# Designing a minibinder for a Mesorhizobium diguanylate cyclase

The target is a diguanylate cyclase from Mesorhizobium.

Target sequence: MEKGAEKFALSEEQLRSLAMTDGLTGLANRRAFDETLDREWRRTVGSAGQMSLLLLDIDRFKGFNDKYGHQVGDDCLRAVAAAIRDVLHRPGDLASRYGGEELAVILPDTDGEGALEIAERLRLAIENLGLPHGDNPEGGGRVTVSIGSATALSRSGGTIRMPEGLLLAADTALYKAKHKGRNRVEAALLLASEGPDAA

Starting binder: MKNRNTPIIVILKYSDVGKEFEGNNDGIHLIAKMEEDEIIINISFDDGSEDEVVVDKEGNVKSSGLVESIEVQKKEDYIIIILYLKER

Structure prediction before any mutation:
């Protein structure tokens, strides 16, 4: 009897999923985030539309891990990621793990008011998980997030933005959220010029 | 949430001298103009309050009342100006 074991190869879809997905949370990874941000930026510039970006940071997460251990921290990240996914219902929205405790959300076709509404729903959904966090007094002893929201301004489709500018704006707003007491949403506005081809 | 205390990031390319850029969001109206020797940013709010921020070629900043602090970052091809508005 000589039937050799057939080696199972990952499908093309499985390989792409591994390359574009964070293994812990199931959200998009940093590579998928960067690719999507660049694609949506180009689409927005071409269409006179607006897009928004949210950066989220789990409040005092280093203290959480120090207190409860990294396995509990990983469970927290999974729960936060699931809450984000439950809030985001549009097919074009992308949630990603941007860094260790940083999460990002790309909101195509979304103005500043819309982005703030979504960000507040995310903040509340995470707070309402009710996960204990003994090192987070600003959050009343619960796991919370701080969120920076940035919207690229486009009146006529002629204002062009580098994707890095949108990231800077969102990070600036996130920094403000942390310094104004955490467990809050702050916004920033981005106005960026287009380079003229012959000015 | 009103946008009066919202950080405003303005990014202009040095090649945009003589050009004016405009944006509106959430009750804030912005006009940024790149001049040969300075950058002029006009900020207006729906309540009628206004401010003008002037940044010269050396990065010195002059403003008149609604801005708490300003950060200027000069890059090779462009300049980043971050306006931190005063809280109400």

None of these binders has been made or tested, so every structure and binding effect is a prediction.

## The binder's first three strands

Q: What do E22H and E87K do to the starting binder?

A: They are expected to hurt, so the start remains the running best. Position 22 only grazes target Leu191 either way, while position 87 loses its slight contact with target Lys180. Putting a positive charge near that lysine may be the cost.

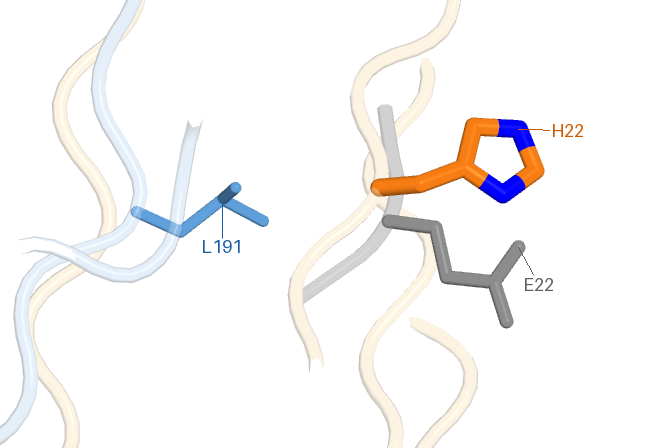
E22H beside target Leu191, with the old side chain gray, the new one orange and the target blue. In every panel, a dashed line is a polar contact in that particular model; the text counts only contacts that most of the models share.

Q: What about P7R, I9M, K13L and D16Y together?

A: Little change is expected, and the mutant is set aside. The binder shifts: Arg7 sits near the like-charged target Lys180, and positions 7 and 9 lose their backbone hydrogen bonds to the target strand. New packing by binder Ile8 against target Ala173 and Lys176 may compensate.

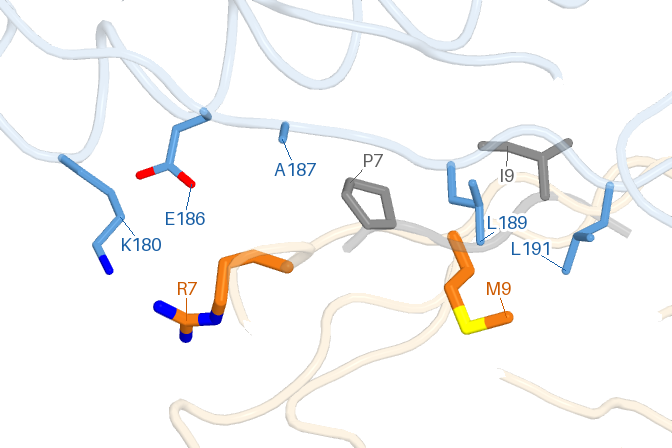
P7R and I9M near target Lys180, Leu189 and Leu191, with the old binder overlaid on the new pose.

Q: How does the binder fare with I8G and L30T?

A: This pair is expected to hurt. Thr30 still meets target Leu191, but the binder moves, and its Ile11 switches a backbone hydrogen bond from target Leu191 to Ala192. A flexible glycine may loosen the first strand.

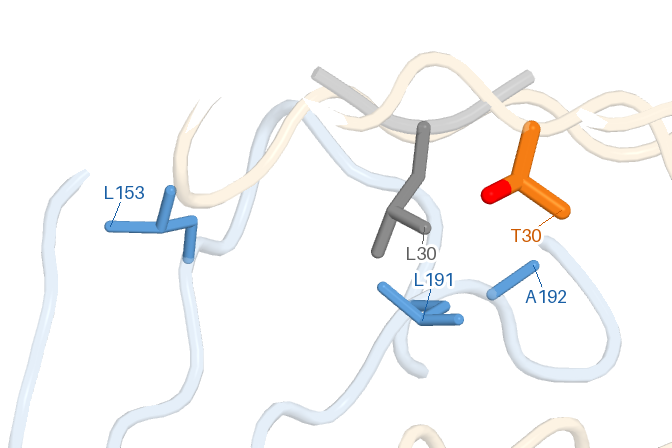
L30T with target Leu153, Leu191 and Ala192.

Q: What follows from M1T, P7Q, L30W and I82T?

A: They are expected to hurt badly. Pro7 normally rests against target Thr172, Lys176 and Ala188, and binder Leu30 against target Leu191. The mutant cannot be placed reliably, so its contacts cannot show which substitution is responsible.

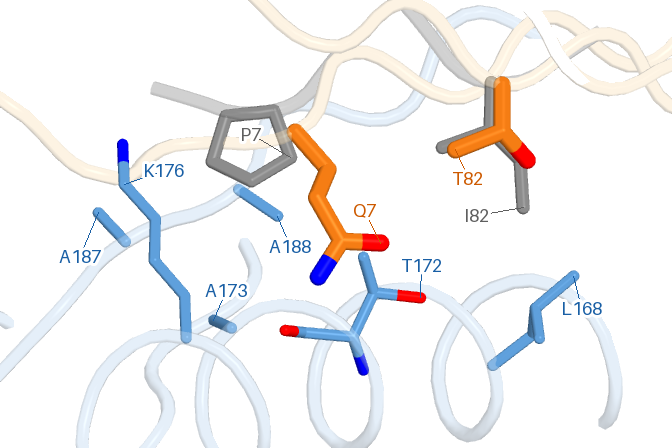
P7Q and I82T overlaid on the earlier pose, near target Leu168, Thr172 and Lys176.

Q: And from L12M, L30E, Y78Q and I82V?

A: These too are expected to hurt greatly, leaving no dependable binding arrangement. Of the replaced residues, only Leu30 makes substantial contact, and a charged glutamate probably suits its greasy partner, target Leu191, poorly.

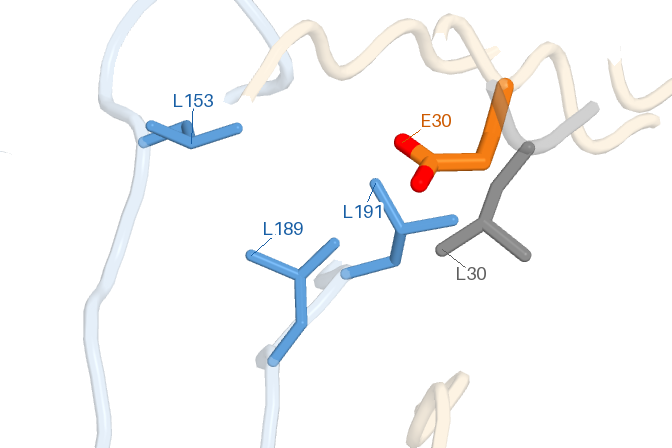
L30E with target Leu153, Leu189 and Leu191.

Q: What happens with two methionines, N25M and L30M?

A: The mutant is expected to hurt binding. Met25 keeps target Leu189 but trades Leu153 for Gly112 and Thr151, while binder Met30 keeps target Leu191. These contacts do not readily explain the loss.

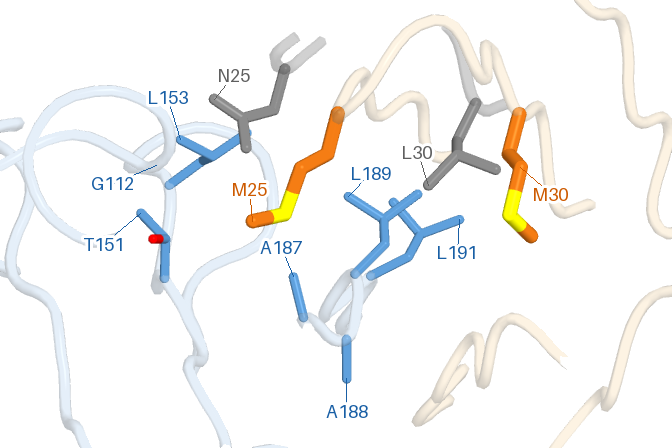
N25M and L30M among target Gly112, Thr151, Leu189 and Leu191.

Q: What is the effect of I11T and I28V?

A: They are expected to hurt severely, and the binder's placement becomes uncertain. Ile11 ordinarily lies against target Leu190 and Ala192, and binder Ile28 against target Leu189. Shrinking both side chains and making one polar plausibly weakens this hydrophobic packing.

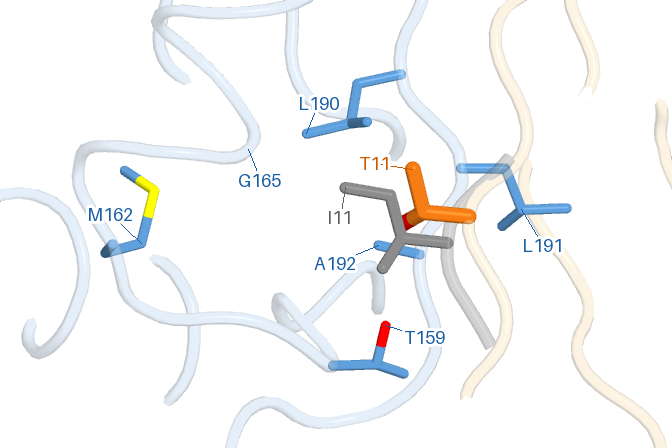
I11T with target Met162, Leu190 and Ala192.

Q: How do R4H and P7I affect binding?

A: They are expected to help greatly, and this mutant becomes the running best. Ile7 keeps proline's contacts, adds packing against target Ala173 and forms a backbone hydrogen bond with target Ala187. Unlike proline, isoleucine has a backbone NH to donate, which probably extends the pairing between strands.

Where Arg4 has no lasting contact, His4 reaches target Leu116 and also bonds to the Ala187 backbone. Either substitution could contribute.

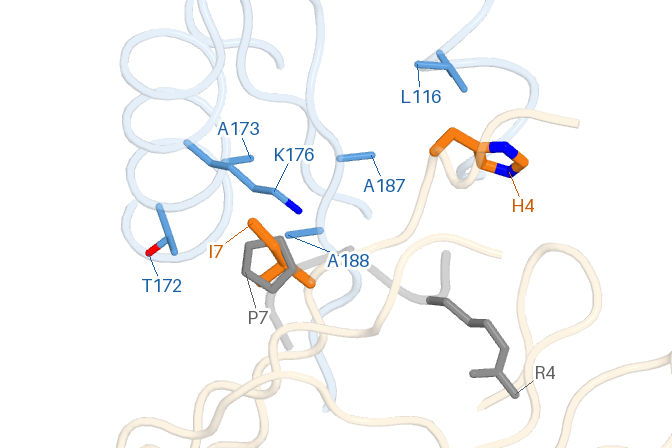
P7I and R4H with target Leu116, Ala173 and Ala187.

## Around target Leu189 and the rim

Q: With His4 and Ile7 in place, what do I8K, I9K, N25H and I28Y do?

A: They are expected to hurt badly, and no trustworthy complex emerges. Ile9 normally fits against target Ala169 and Leu190, a nonpolar setting that probably disfavors lysine. The substitutions at 25 and 28 also alter residues that cover target Leu189.

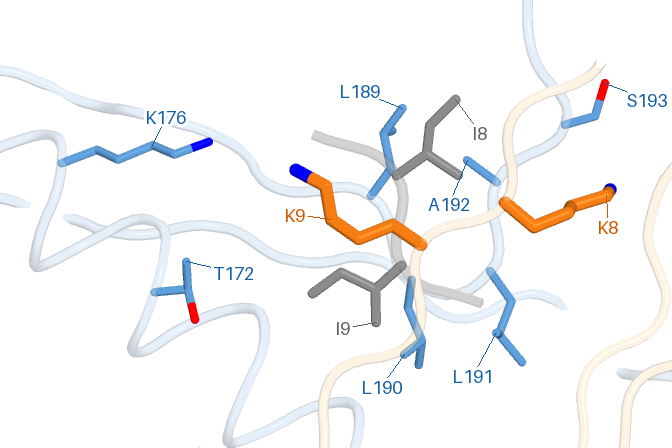
I9K and I8K along target Leu189, Leu190 and Leu191.

Q: What comes of I7M, S15M, E20S and N24F?

A: Together they are expected to hurt. Met7 retains isoleucine's partners, Phe24 keeps the backbone hydrogen bond to target Gln50, and positions 15 and 20 stay off the target. Binder Tyr84 moves from target Thr172 to Lys176, but the cause of the loss is unclear.

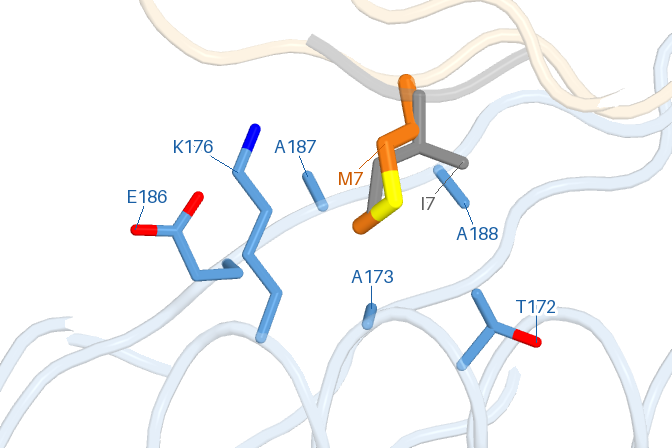
I7M with target Thr172, Ala173, Lys176 and Ala188.

Q: How about L12I and Y78V?

A: Predicted binding stays about level, and neither is kept. Position 12 still only brushes target Ser193. Val78 exchanges a faint contact with target Glu164 for packing against Ile160, without evident benefit.

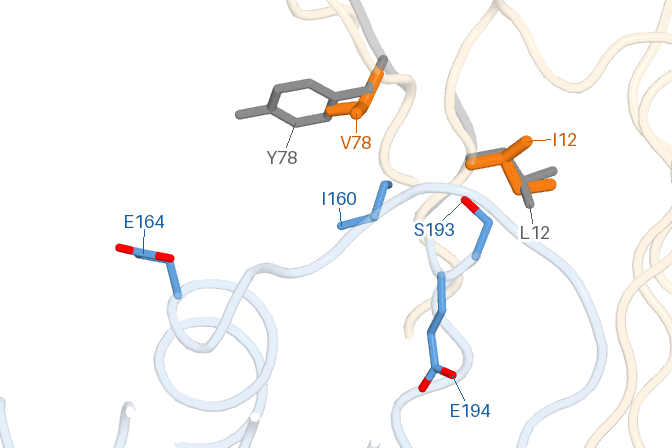
Y78V and L12I with target Ile160, Glu164 and Ser193.

Q: What do N3S, D16L, N24Y and N25S change?

A: They are expected to make little difference, so the running best stands. Leu16 replaces a hydrogen bond to target Ser193 with packing. Binder Ser25 keeps target Leu189 but gives up Leu153 and a hydrogen bond to Gly112, suggesting that asparagine is dispensable here. Contacts at positions 3 and 24 are unchanged.

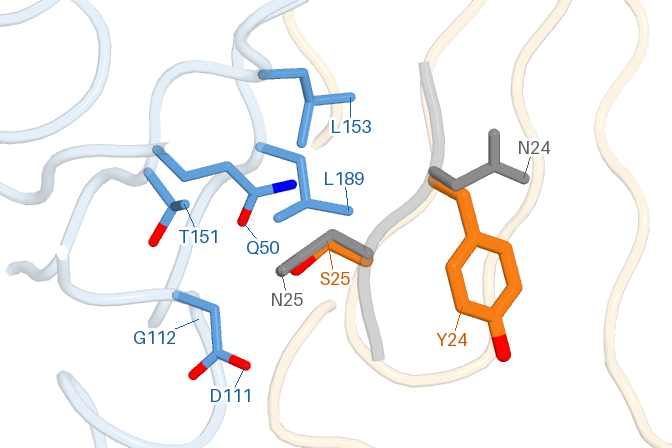
N25S and N24Y near target Gln50, Gly112, Leu153 and Leu189.

Q: What is the result of M1L, K13N, N25G and D26N?

A: This set is expected to help, and all four substitutions join the running best. Leu1 gains packing against target Glu117 and Glu120, and binder Asn13 adds hydrogen bonds to target Ser193 and the Glu194 backbone.

Binder Asn26 keeps aspartate's hydrogen bond to the backbone of target Glu113 without bringing a like charge close. It also reaches target Leu189, which binder Gly25 now hardly meets. Charge relief is a plausible contributor, though no substitution is tested alone.

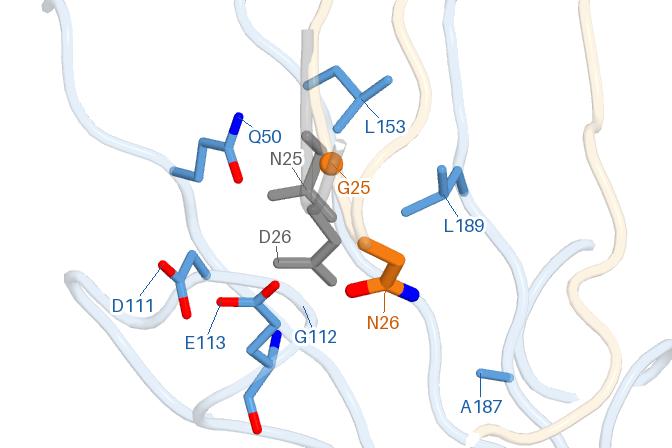
D26N and N25G with target Gly112, Glu113 and Leu189.

Q: Building on that mutant, what do H4F, N24I, G25L and I80L do?

A: They are expected to hurt greatly. Phe4 meets target Leu116, which His4 no longer holds in the running best, and binder Leu25 packs against target Gly112, Thr151, Leu153 and Leu189. However, position 24 loses its hydrogen bond to target Gln50, and binder Asn26 loses target Leu189. Bulk at 25 may displace its neighbors.

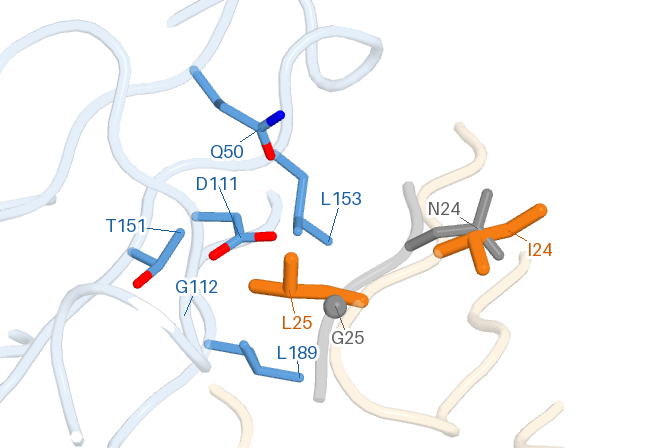
G25L and N24I among target Gln50, Thr151, Leu153 and Leu189.

## The first strand and the target helix

Q: How does the running best respond to I7P and V10T?

A: The pair is expected to hurt sharply. Position 10 barely reaches target Leu191 before or after, whereas Pro7 gives up target Ala173 and the backbone bond to Ala187. This supports the inference that position 7 drives much of the gain from R4H and P7I.

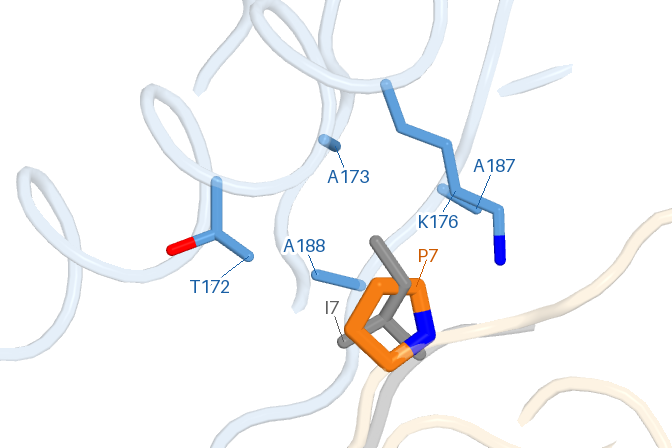
I7P with target Thr172, Ala173 and Ala187.

Q: What happens with H4W, I9L, G25W and I80L?

A: These are expected to hurt. Leu9 keeps its backbone bonds but trades target Leu190 for Leu168, which position 80 still touches. Both tryptophans gain packing, yet binder Asn24 and Asn26 lose their hydrogen bonds to target Gln50 and Glu113, again suggesting crowding at 25.

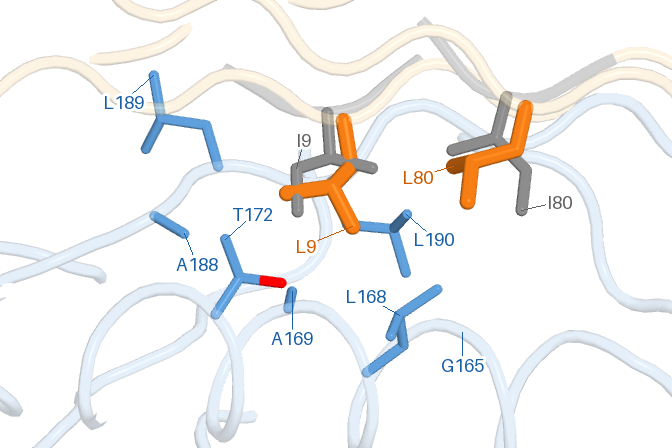
I9L and I80L with target Leu168, Ala169 and Leu190.

## The second strand and target Ser156

Q: What do E22R and G27L bring?

A: They are expected to hurt severely. Both positions go from marginal to closer contact: Leu27 meets target Leu189, and binder Arg22 bonds through its backbone to target Ser156 but lies near the positive Arg155. The binder shifts, and its Phe21 and Asn24 lose target Ser193 and Gln50. Repulsion and the loss of a loop glycine may both contribute.

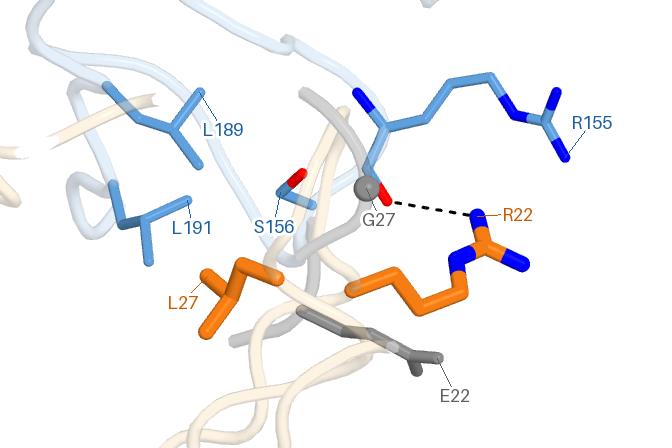
E22R and G27L with target Arg155, Ser156 and Leu189.

Q: And H4M with F21E?

A: No real change is expected, and the running best is retained. Position 4 has no stable contact either way. Glu21 preserves phenylalanine's packing against target Leu191 and Ser193, adding Ala192 and a hydrogen bond to Ser156, so an aromatic ring seems unnecessary here.

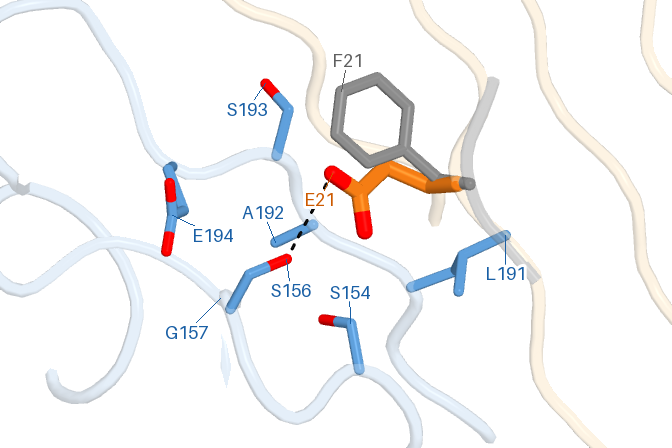
F21E with target Ser156, Leu191 and Ser193.

## The whole interface

The best design carries M1L, R4H, P7I, K13N, N25G and D26N, and is predicted to bind far better than the start.

Its sequence: LKNHNTIIIVILNYSDVGKEFEGNGNGIHLIAKMEEDEIIINISFDDGSEDEVVVDKEGNVKSSGLVESIEVQKKEDYIIIILYLKER

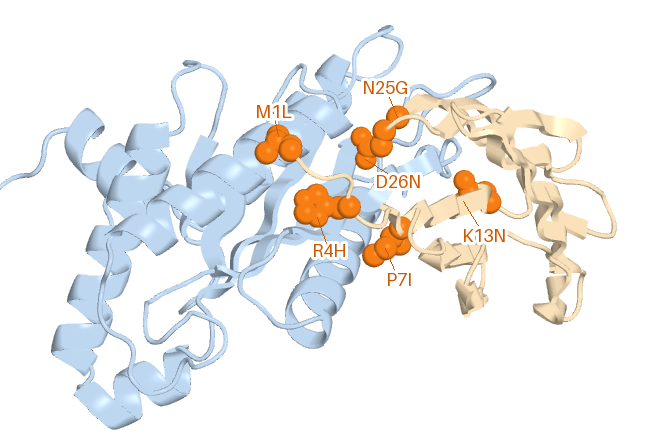
The final complex, with the target pale blue, the binder pale orange and side chains that differ from the start as orange spheres.

The predictions favor a binder strand whose positions 7, 9 and 11 pair backbone to backbone with target Ala187 through Ser193. Isoleucine suits all three, packing against target Ala188, Leu190 and Ala192 and the helix from Ala169 to Lys176. Hydrophobic binder residues Ile28 and Leu30 cover target Leu189 and Leu191 on the strand's other face.

Around this core, they favor a small residue at binder position 25, a neutral hydrogen-bonding one at 26 beside target Glu113, and possibly Leu1 and Asn13. Positions 4, 16 and 21 appear more tolerant.

Because substitutions come in groups, the cautions are inferences. The predictions disfavor proline at 7, glycine at 8, charged or polar side chains at 9 and 11, bulk at 25, replacing Leu30, and positive charge at 22 or 87. Extra packing seems a poor trade when it costs the hydrogen bonds of binder Asn24 and Asn26.